Q: What is the target, and where does the binder sit?

A: It is the bacterial prolyl-tRNA editing enzyme YbaK/EbsC, a Cys-tRNA(Pro) deacylase. The site spans helices, strands and loops, mixing hydrophobic and charged side chains. All structures and binding outcomes here are computational predictions, not measurements.

Q: The target sequence is: MSVENVRAYLKKFNKDQDIIELDASTATVELAAEALGTQPARIAKTLSFKVQDSCLLVVCAGDMKIDNSLFKQEFGVKASMLKGEEVEALSGHAIGGVCPFAVAEGVLVCCDTSLLAYDFVYPACGSSHSCIKLTPEELFTYAAADRWVTVCKPRY

The starting design, a 91-residue minibinder, is: QKLSAFEFIRLNPRAVEVLFERLEYYAKNPKYVDNPEDAEPIIRTFARLLADGNPKIIKRLEEVVEKYKNSGFPKSVIEELEKILEEAKKQ

Structure prediction before any mutation:
């Protein structure tokens, strides 16, 4: 999986030229925020979960973490993160490059309402050195998200 | 019919609480709202939250503004939050 697969996918929305590639790593929320000169809350991180042998991606603001009770209430199962080889096999993206675009068939994407605090957010684009600036509504649309959810709580 | 993201937030008490938790965090960490680019979207989000005139939400925002007006938020942020509260009360 690569930035190039995501670039080809985003071409459908005329956003392929808007991908930001950085020399510095964006592998963590803090590194991404520093590299972009922005705050953690504008980083849109993508969390991957296993649900009945399939993949669920939850996109949320960088200052958030999963609330296990809300997750179970919303999805009917306990949150169980994808691990190891499952990450790429089920999501279509390698560890460090998980993003909501160009996902494998059968992957469900949900966007957390924490993304709505800001007019623009920065989701990753298939590598630990790439992202894109989108409105939360663009992110929802381009990710082909299933629905908005509230399954996160502040990390602080 | 699918709800808009902001209708979902207004109808979901936990989503509303998350917004207030974040607002209070920014009052305690004003560097995240000390420039207009970061402050204006937050103010707009609360303006939309108040759009249906729900008196409990209006009162909750008043309490946050009163709590932090002299010790947390930049003055310009307080003034804008007071402005959207006045608009919401006219409805």
């Amino acid at each position: 999986m690569s930035v190039e697969n995501v670039r080809a996918y985003l071409k459908k929305f005329n956003k392929d030229q808007d991908i930001i590639e950085l020399d510095a790593s964006t592998a963590t929320v803090e590194l991404a925020a520093e590299a972009l000169g922005t705050q953690p809350a504008r980083i849109a991180k993508t969390l991957s979960f296993k649900v009945q042998d399939s993949c669920l991606l939850v996109v949320c603001a960088g200052d958030m973490k999963i609330d296990n009770s809300l997750f179970k209430q919303e999805f009917g199962v306990k949150a169980s993160m994808l691990k190891g080889e499952e990450v790429e096999a089920l999501s279509g993206h390698a560890i460090g490059g998980v993003c909501p675009f160009a996902v494998a068939e059968g992957v469900l994407v949900c966007c957390d309402t924490s993304l709505l605090a800001y007019d623009f957010v920065y989701p990753a684009c298939g590598s630990s050195h790439s992202c894109i600036k989108l409105t939360p509504e663009e992110l929802f649309t381009y990710a082909a998200a299933d629905r908005w959810v509230t399954v996160c709580k502040p990390r602080y | 019919q699918k709800l808009s993201a902001f209708e979902f937030i207004r109808l979901n008490p936990r989503a509303v609480e998350v917004l207030f938790e974040r607002l209070e965090y920014y009052a305690k960490n004003p560097k995240y709202v000390d420039n207009p680019e970061d402050a204006e979207p937050i103010i707009r989000t609360f303006a939309r939250l108040l759009a249906d005139g729900n008196p409990k939400i209006i009162k909750r925002l008043e309490e946050v503004v009163e709590k932090y007006k002299n010790s947390g938020f930049p003055k310009s942020v307080i003034e804008e939050l007071e402005k959207i509260l006045e608009e919401a009360k006219k409805q």

Describe the predicted binding consequence of F8M+A15G.

A: Decline. Binder F8, in helix 1, rests against target T113 and V149, and A15, in helix 2, against target T150. The variant cannot be placed confidently. Losing a rigid ring or loosening a helix with glycine could each be responsible.

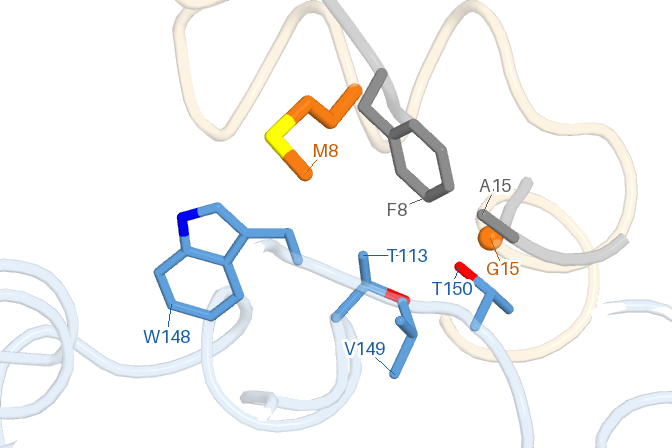
F8M+A15G near target T113, W148, V149 and T150, with old side chains gray, new ones orange and target residues blue. The close-ups each come from a single predicted structure, whose polar contacts are dashed; the description keeps to bonds found in a majority of the models.

Q: What is the expected binding outcome of Y32F?

A: Probably diminished binding. Binder Y32, in helix 3, lies against target Q39 and P40, with a backbone hydrogen bond to Q39. Phenylalanine removes only the hydroxyl, yet the pose becomes uncertain. These contacts don't explain why.

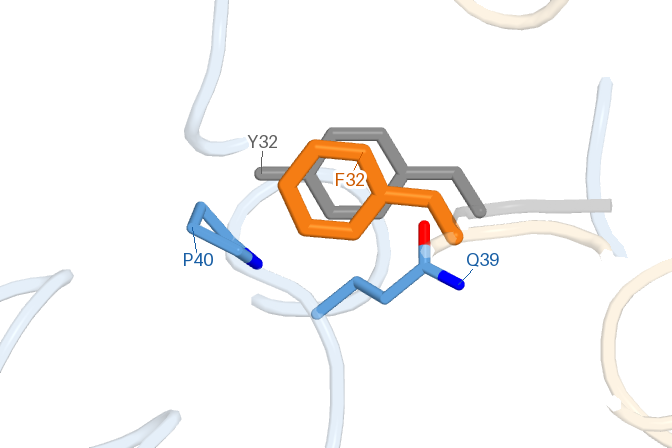
Y32F beside target Q39 and P40.

Q: Does A5L+Y32S weaken or strengthen binding?

A: Weakens, in the prediction, with no reliable pose. Binder A5, in helix 1, nestles against target L116 and W148. Leucine adds bulk there while serine removes the ring at 32, and this step cannot separate their effects.

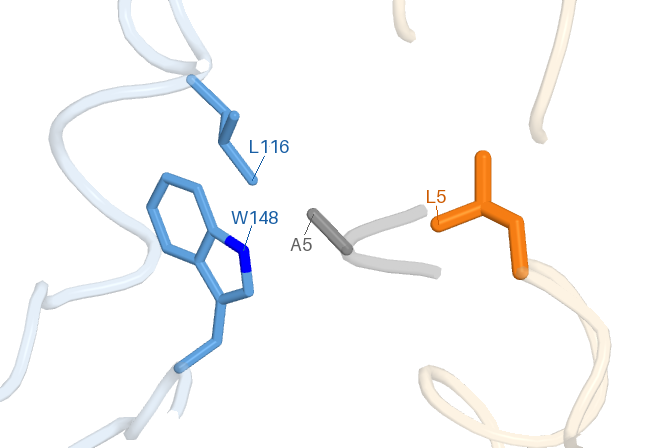
A5L near target L116 and W148, with the variant laid onto the earlier design's pose.

Q: What is predicted for A15E+R22I?

A: Decline. Binder R22, in helix 2, forms a salt bridge with target D63 and a hydrogen bond to the target's S114 backbone. An isoleucine side chain can make neither, and glutamate brings charge near target T150. Either might matter, but the new placement is unclear.

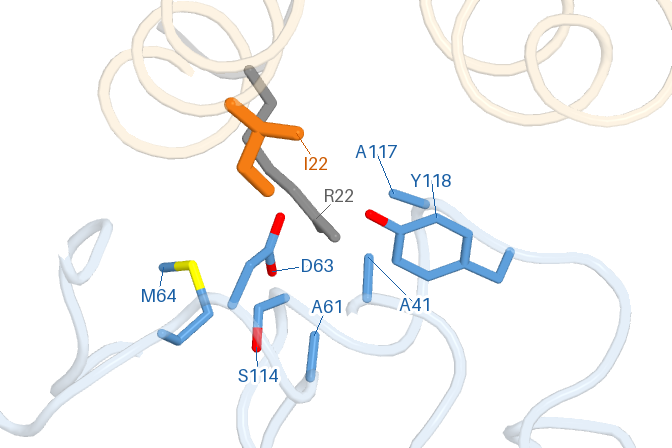
R22I amid target residues including D63, M64, S114 and Y118.

Q: What is the expected outcome of I9Y?

A: Probably diminished binding. Binder I9, in helix 1, touches target T113 and L116. Tyrosine may be too large there, though no dependable pose shows it.

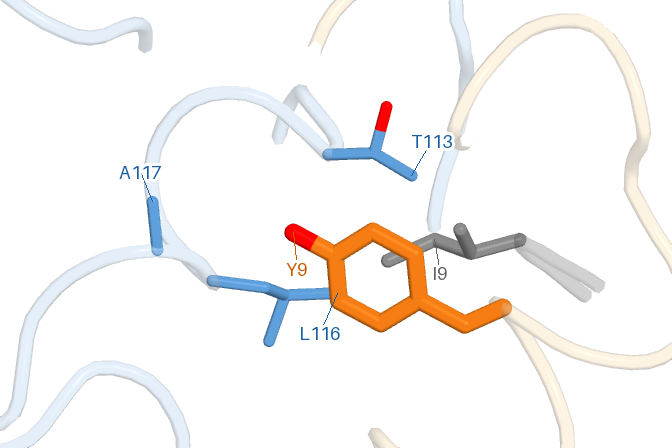
I9Y near target T113, L116 and A117.

Q: Does E37M weaken or strengthen binding?

A: The model says it weakens, leaving the pose in doubt. Binder E37, in helix 4, hydrogen-bonds through its backbone to target R42. Methionine retains that backbone, so losing negative charge near the arginine is a possible cause.

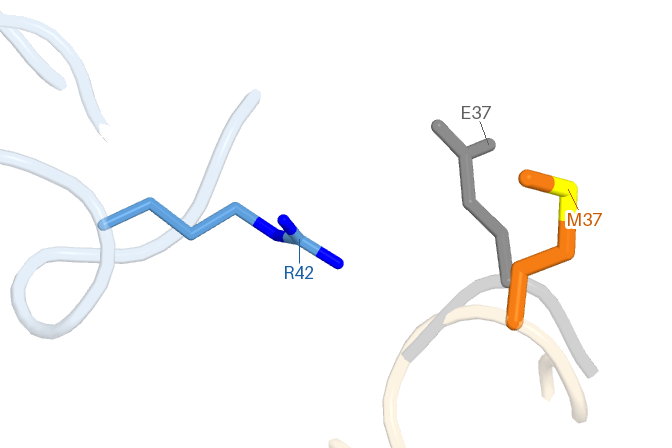
E37M near target R42, with the variant laid onto the earlier design's pose.

Q: A verdict on the predicted effect of R14E?

A: Decline. Binder R14, in helix 2, leans on target L70. Glutamate is shorter and negative, plausibly a poorer partner for leucine, but its contacts are unresolved.

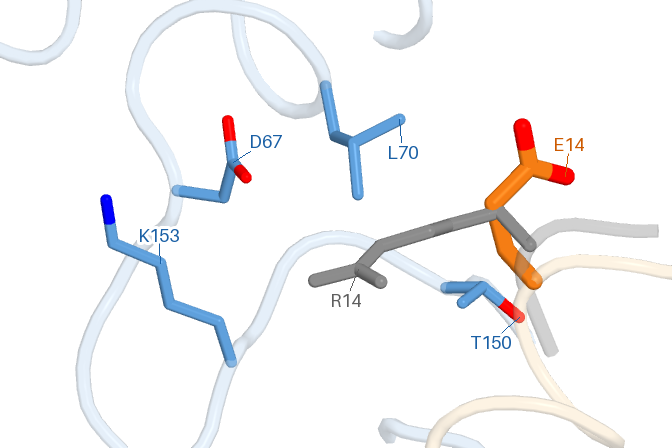
R14E near target D67, L70, T150 and K153.

Q: What is expected of P41K+I42V?

A: Probably diminished binding, without a trustworthy pose. In helix 4, binder P41 and I42 both touch target Y118, and P41 also meets D119. A flexible lysine or a smaller valine might cover the tyrosine less well.

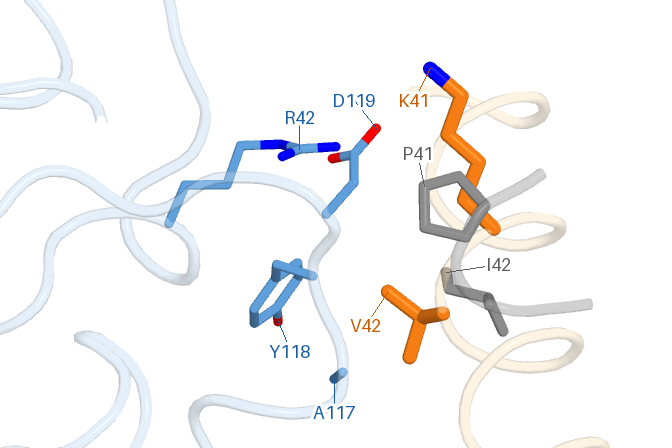
P41K+I42V near target R42, A117, Y118 and D119.

Q: Does E21R+D38N weaken or strengthen binding?

A: It is predicted to weaken it. Binder E21, in helix 2, touches target P154, while D38, in helix 4, forms a salt bridge with target R42. One charge is reversed and the other erased. The placement is uncertain, and neither can be singled out.

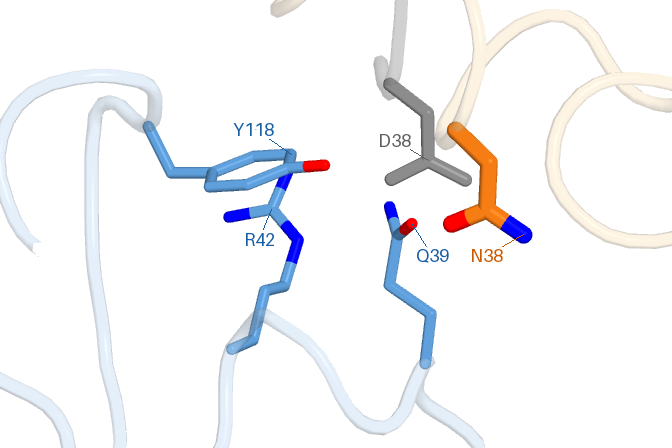
D38N near target Q39, R42 and Y118.

Q: What is predicted for A5L alone?

A: Decline. Even with binder Y32 intact, no convincing pose emerges. The space against target L116 and W148 may be too tight for leucine.

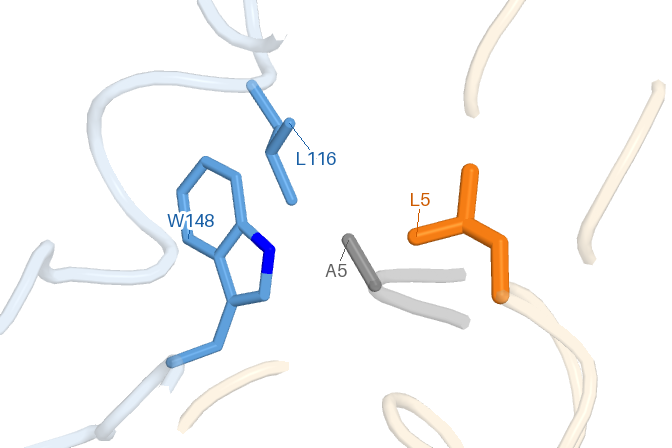
A5L beside target L116 and W148, with the variant laid onto the earlier design's pose.

Q: What is the expected outcome of A5D?

A: Probably diminished binding, again with an unsettled pose. Aspartate would put charge against the same hydrophobic pair, which is likely costly. The starting sequence remains the working design.

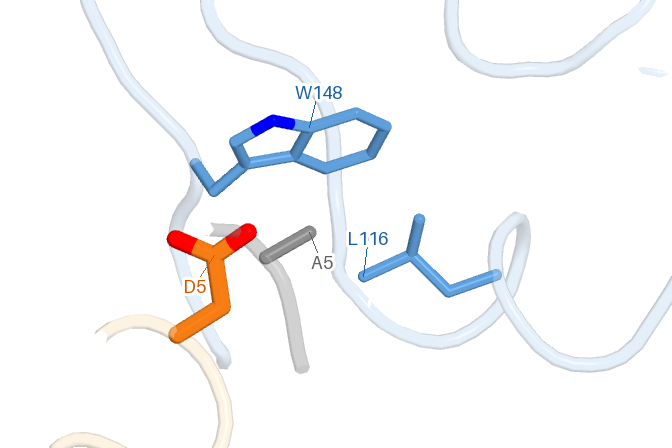
A5D beside target L116 and W148.

Q: Does I9V+Y25S weaken or strengthen binding?

A: Strengthens, by a large predicted margin, and it becomes the working design. Binder V9 keeps isoleucine's contacts with target T113 and L116. In helix 2, Y25 touched target Y156, whereas S25 meets P154. Binder N29 now reaches Y156, R22 adds contact with target M64, and Y26 hydrogen-bonds to target D63. Binder Y32 loses its hold on target Q39, and E37 its bond to R42. Smaller side chains may let the helices settle differently, but neither substitution can be credited alone.

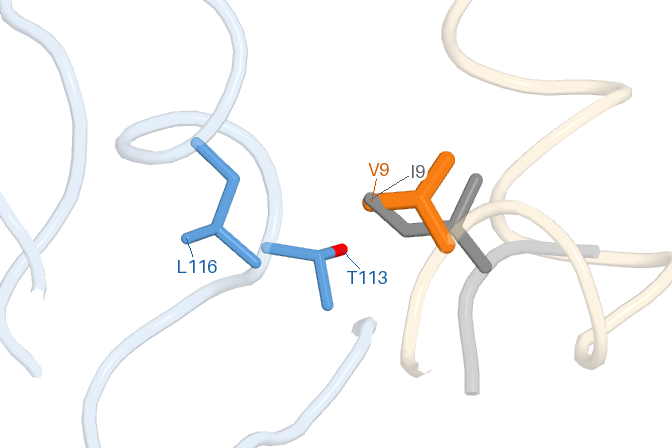
I9V beside target T113 and L116.

Q: A verdict on the predicted effect of R14W on that design?

A: Improvement. Binder W14 keeps arginine's contact with target L70 and adds T150. A broad, uncharged ring plausibly covers this patch better than arginine or glutamate. Binder K2 also gains target F140 and the A145 backbone, and F6 gains L116. Losses include binder R44's salt bridge with target D119 and T45's bond to the target's A117 backbone. W14 joins the working design.

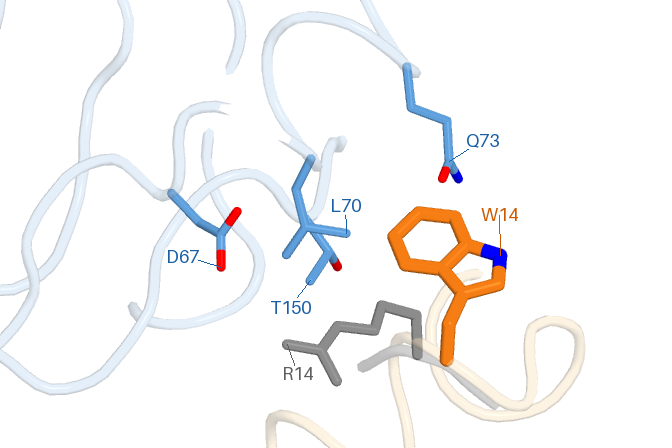
R14W near target D67, L70, Q73 and T150.

Q: What is the expected outcome of A5P?

A: Probably greatly diminished binding. Proline still touches target L116 and W148. Binder P41 gains target A117, but R22 loses its packing against S114, and E37 and D38 lose their links to target R42. Proline may distort helix 1, since the local contacts don't explain the drop. A5 stays.

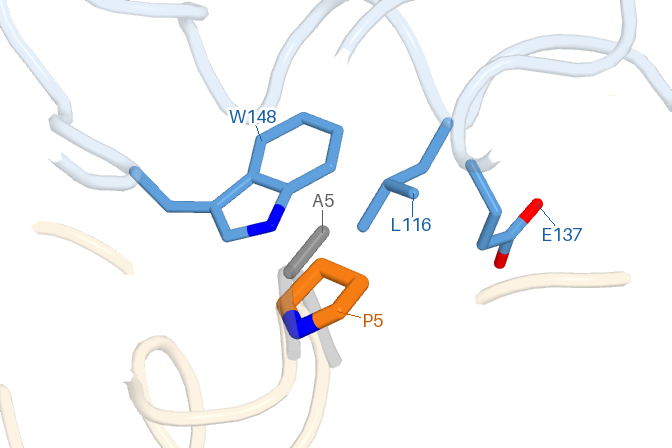
A5P near target L116, E137 and W148.

Q: Does F6W weaken or strengthen binding?

A: Strengthens, as modelled, and it is carried forward. In helix 1, binder W6 touches target L116 as phenylalanine did, perhaps covering it more fully. Binder F8 gains target T150, and R44 bonds to the target's A117 backbone, while T45 leaves L116. The E37 and D38 links to target R42 disappear here too, so they seem dispensable.

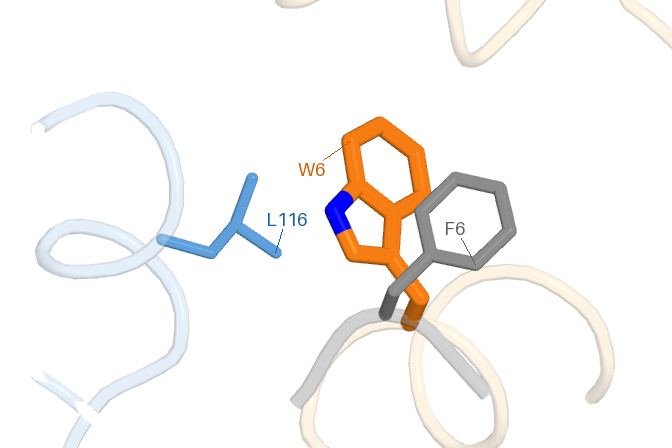
F6W beside target L116.

Q: Which design is best overall?

A: The one carrying F6W+I9V+R14W+Y25S, with a confident interface and far better predicted binding than the start: QKLSAWEFVRLNPWAVEVLFERLESYAKNPKYVDNPEDAEPIIRTFARLLADGNPKIIKRLEEVVEKYKNSGFPKSVIEELEKILEEAKKQ

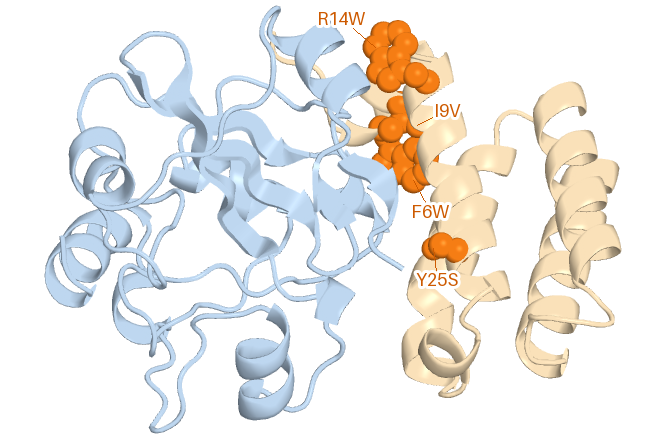
The final complex, with the target pale blue, the binder pale orange and side chains that differ from the start as orange spheres.

Q: What does this target want from a binder?

A: The predictions favor hydrophobic coverage of target L70, L116 and W148 to T150. That means tryptophan at binder positions 6 and 14, with F8 retained and a small alanine at 5. Valine at 9 and serine at 25 are favored as a pair, against target T113 and P154.

Polar anchors persist alongside: binder R22 and Y26 engage target D63, while R22, R44 and K2 bond to the target's backbone. The predictions disfavor leucine, aspartate or proline at 5, tyrosine at 9 and glutamate at 14. Y32F and E37M also fare worse, though only the starting design is tested with them.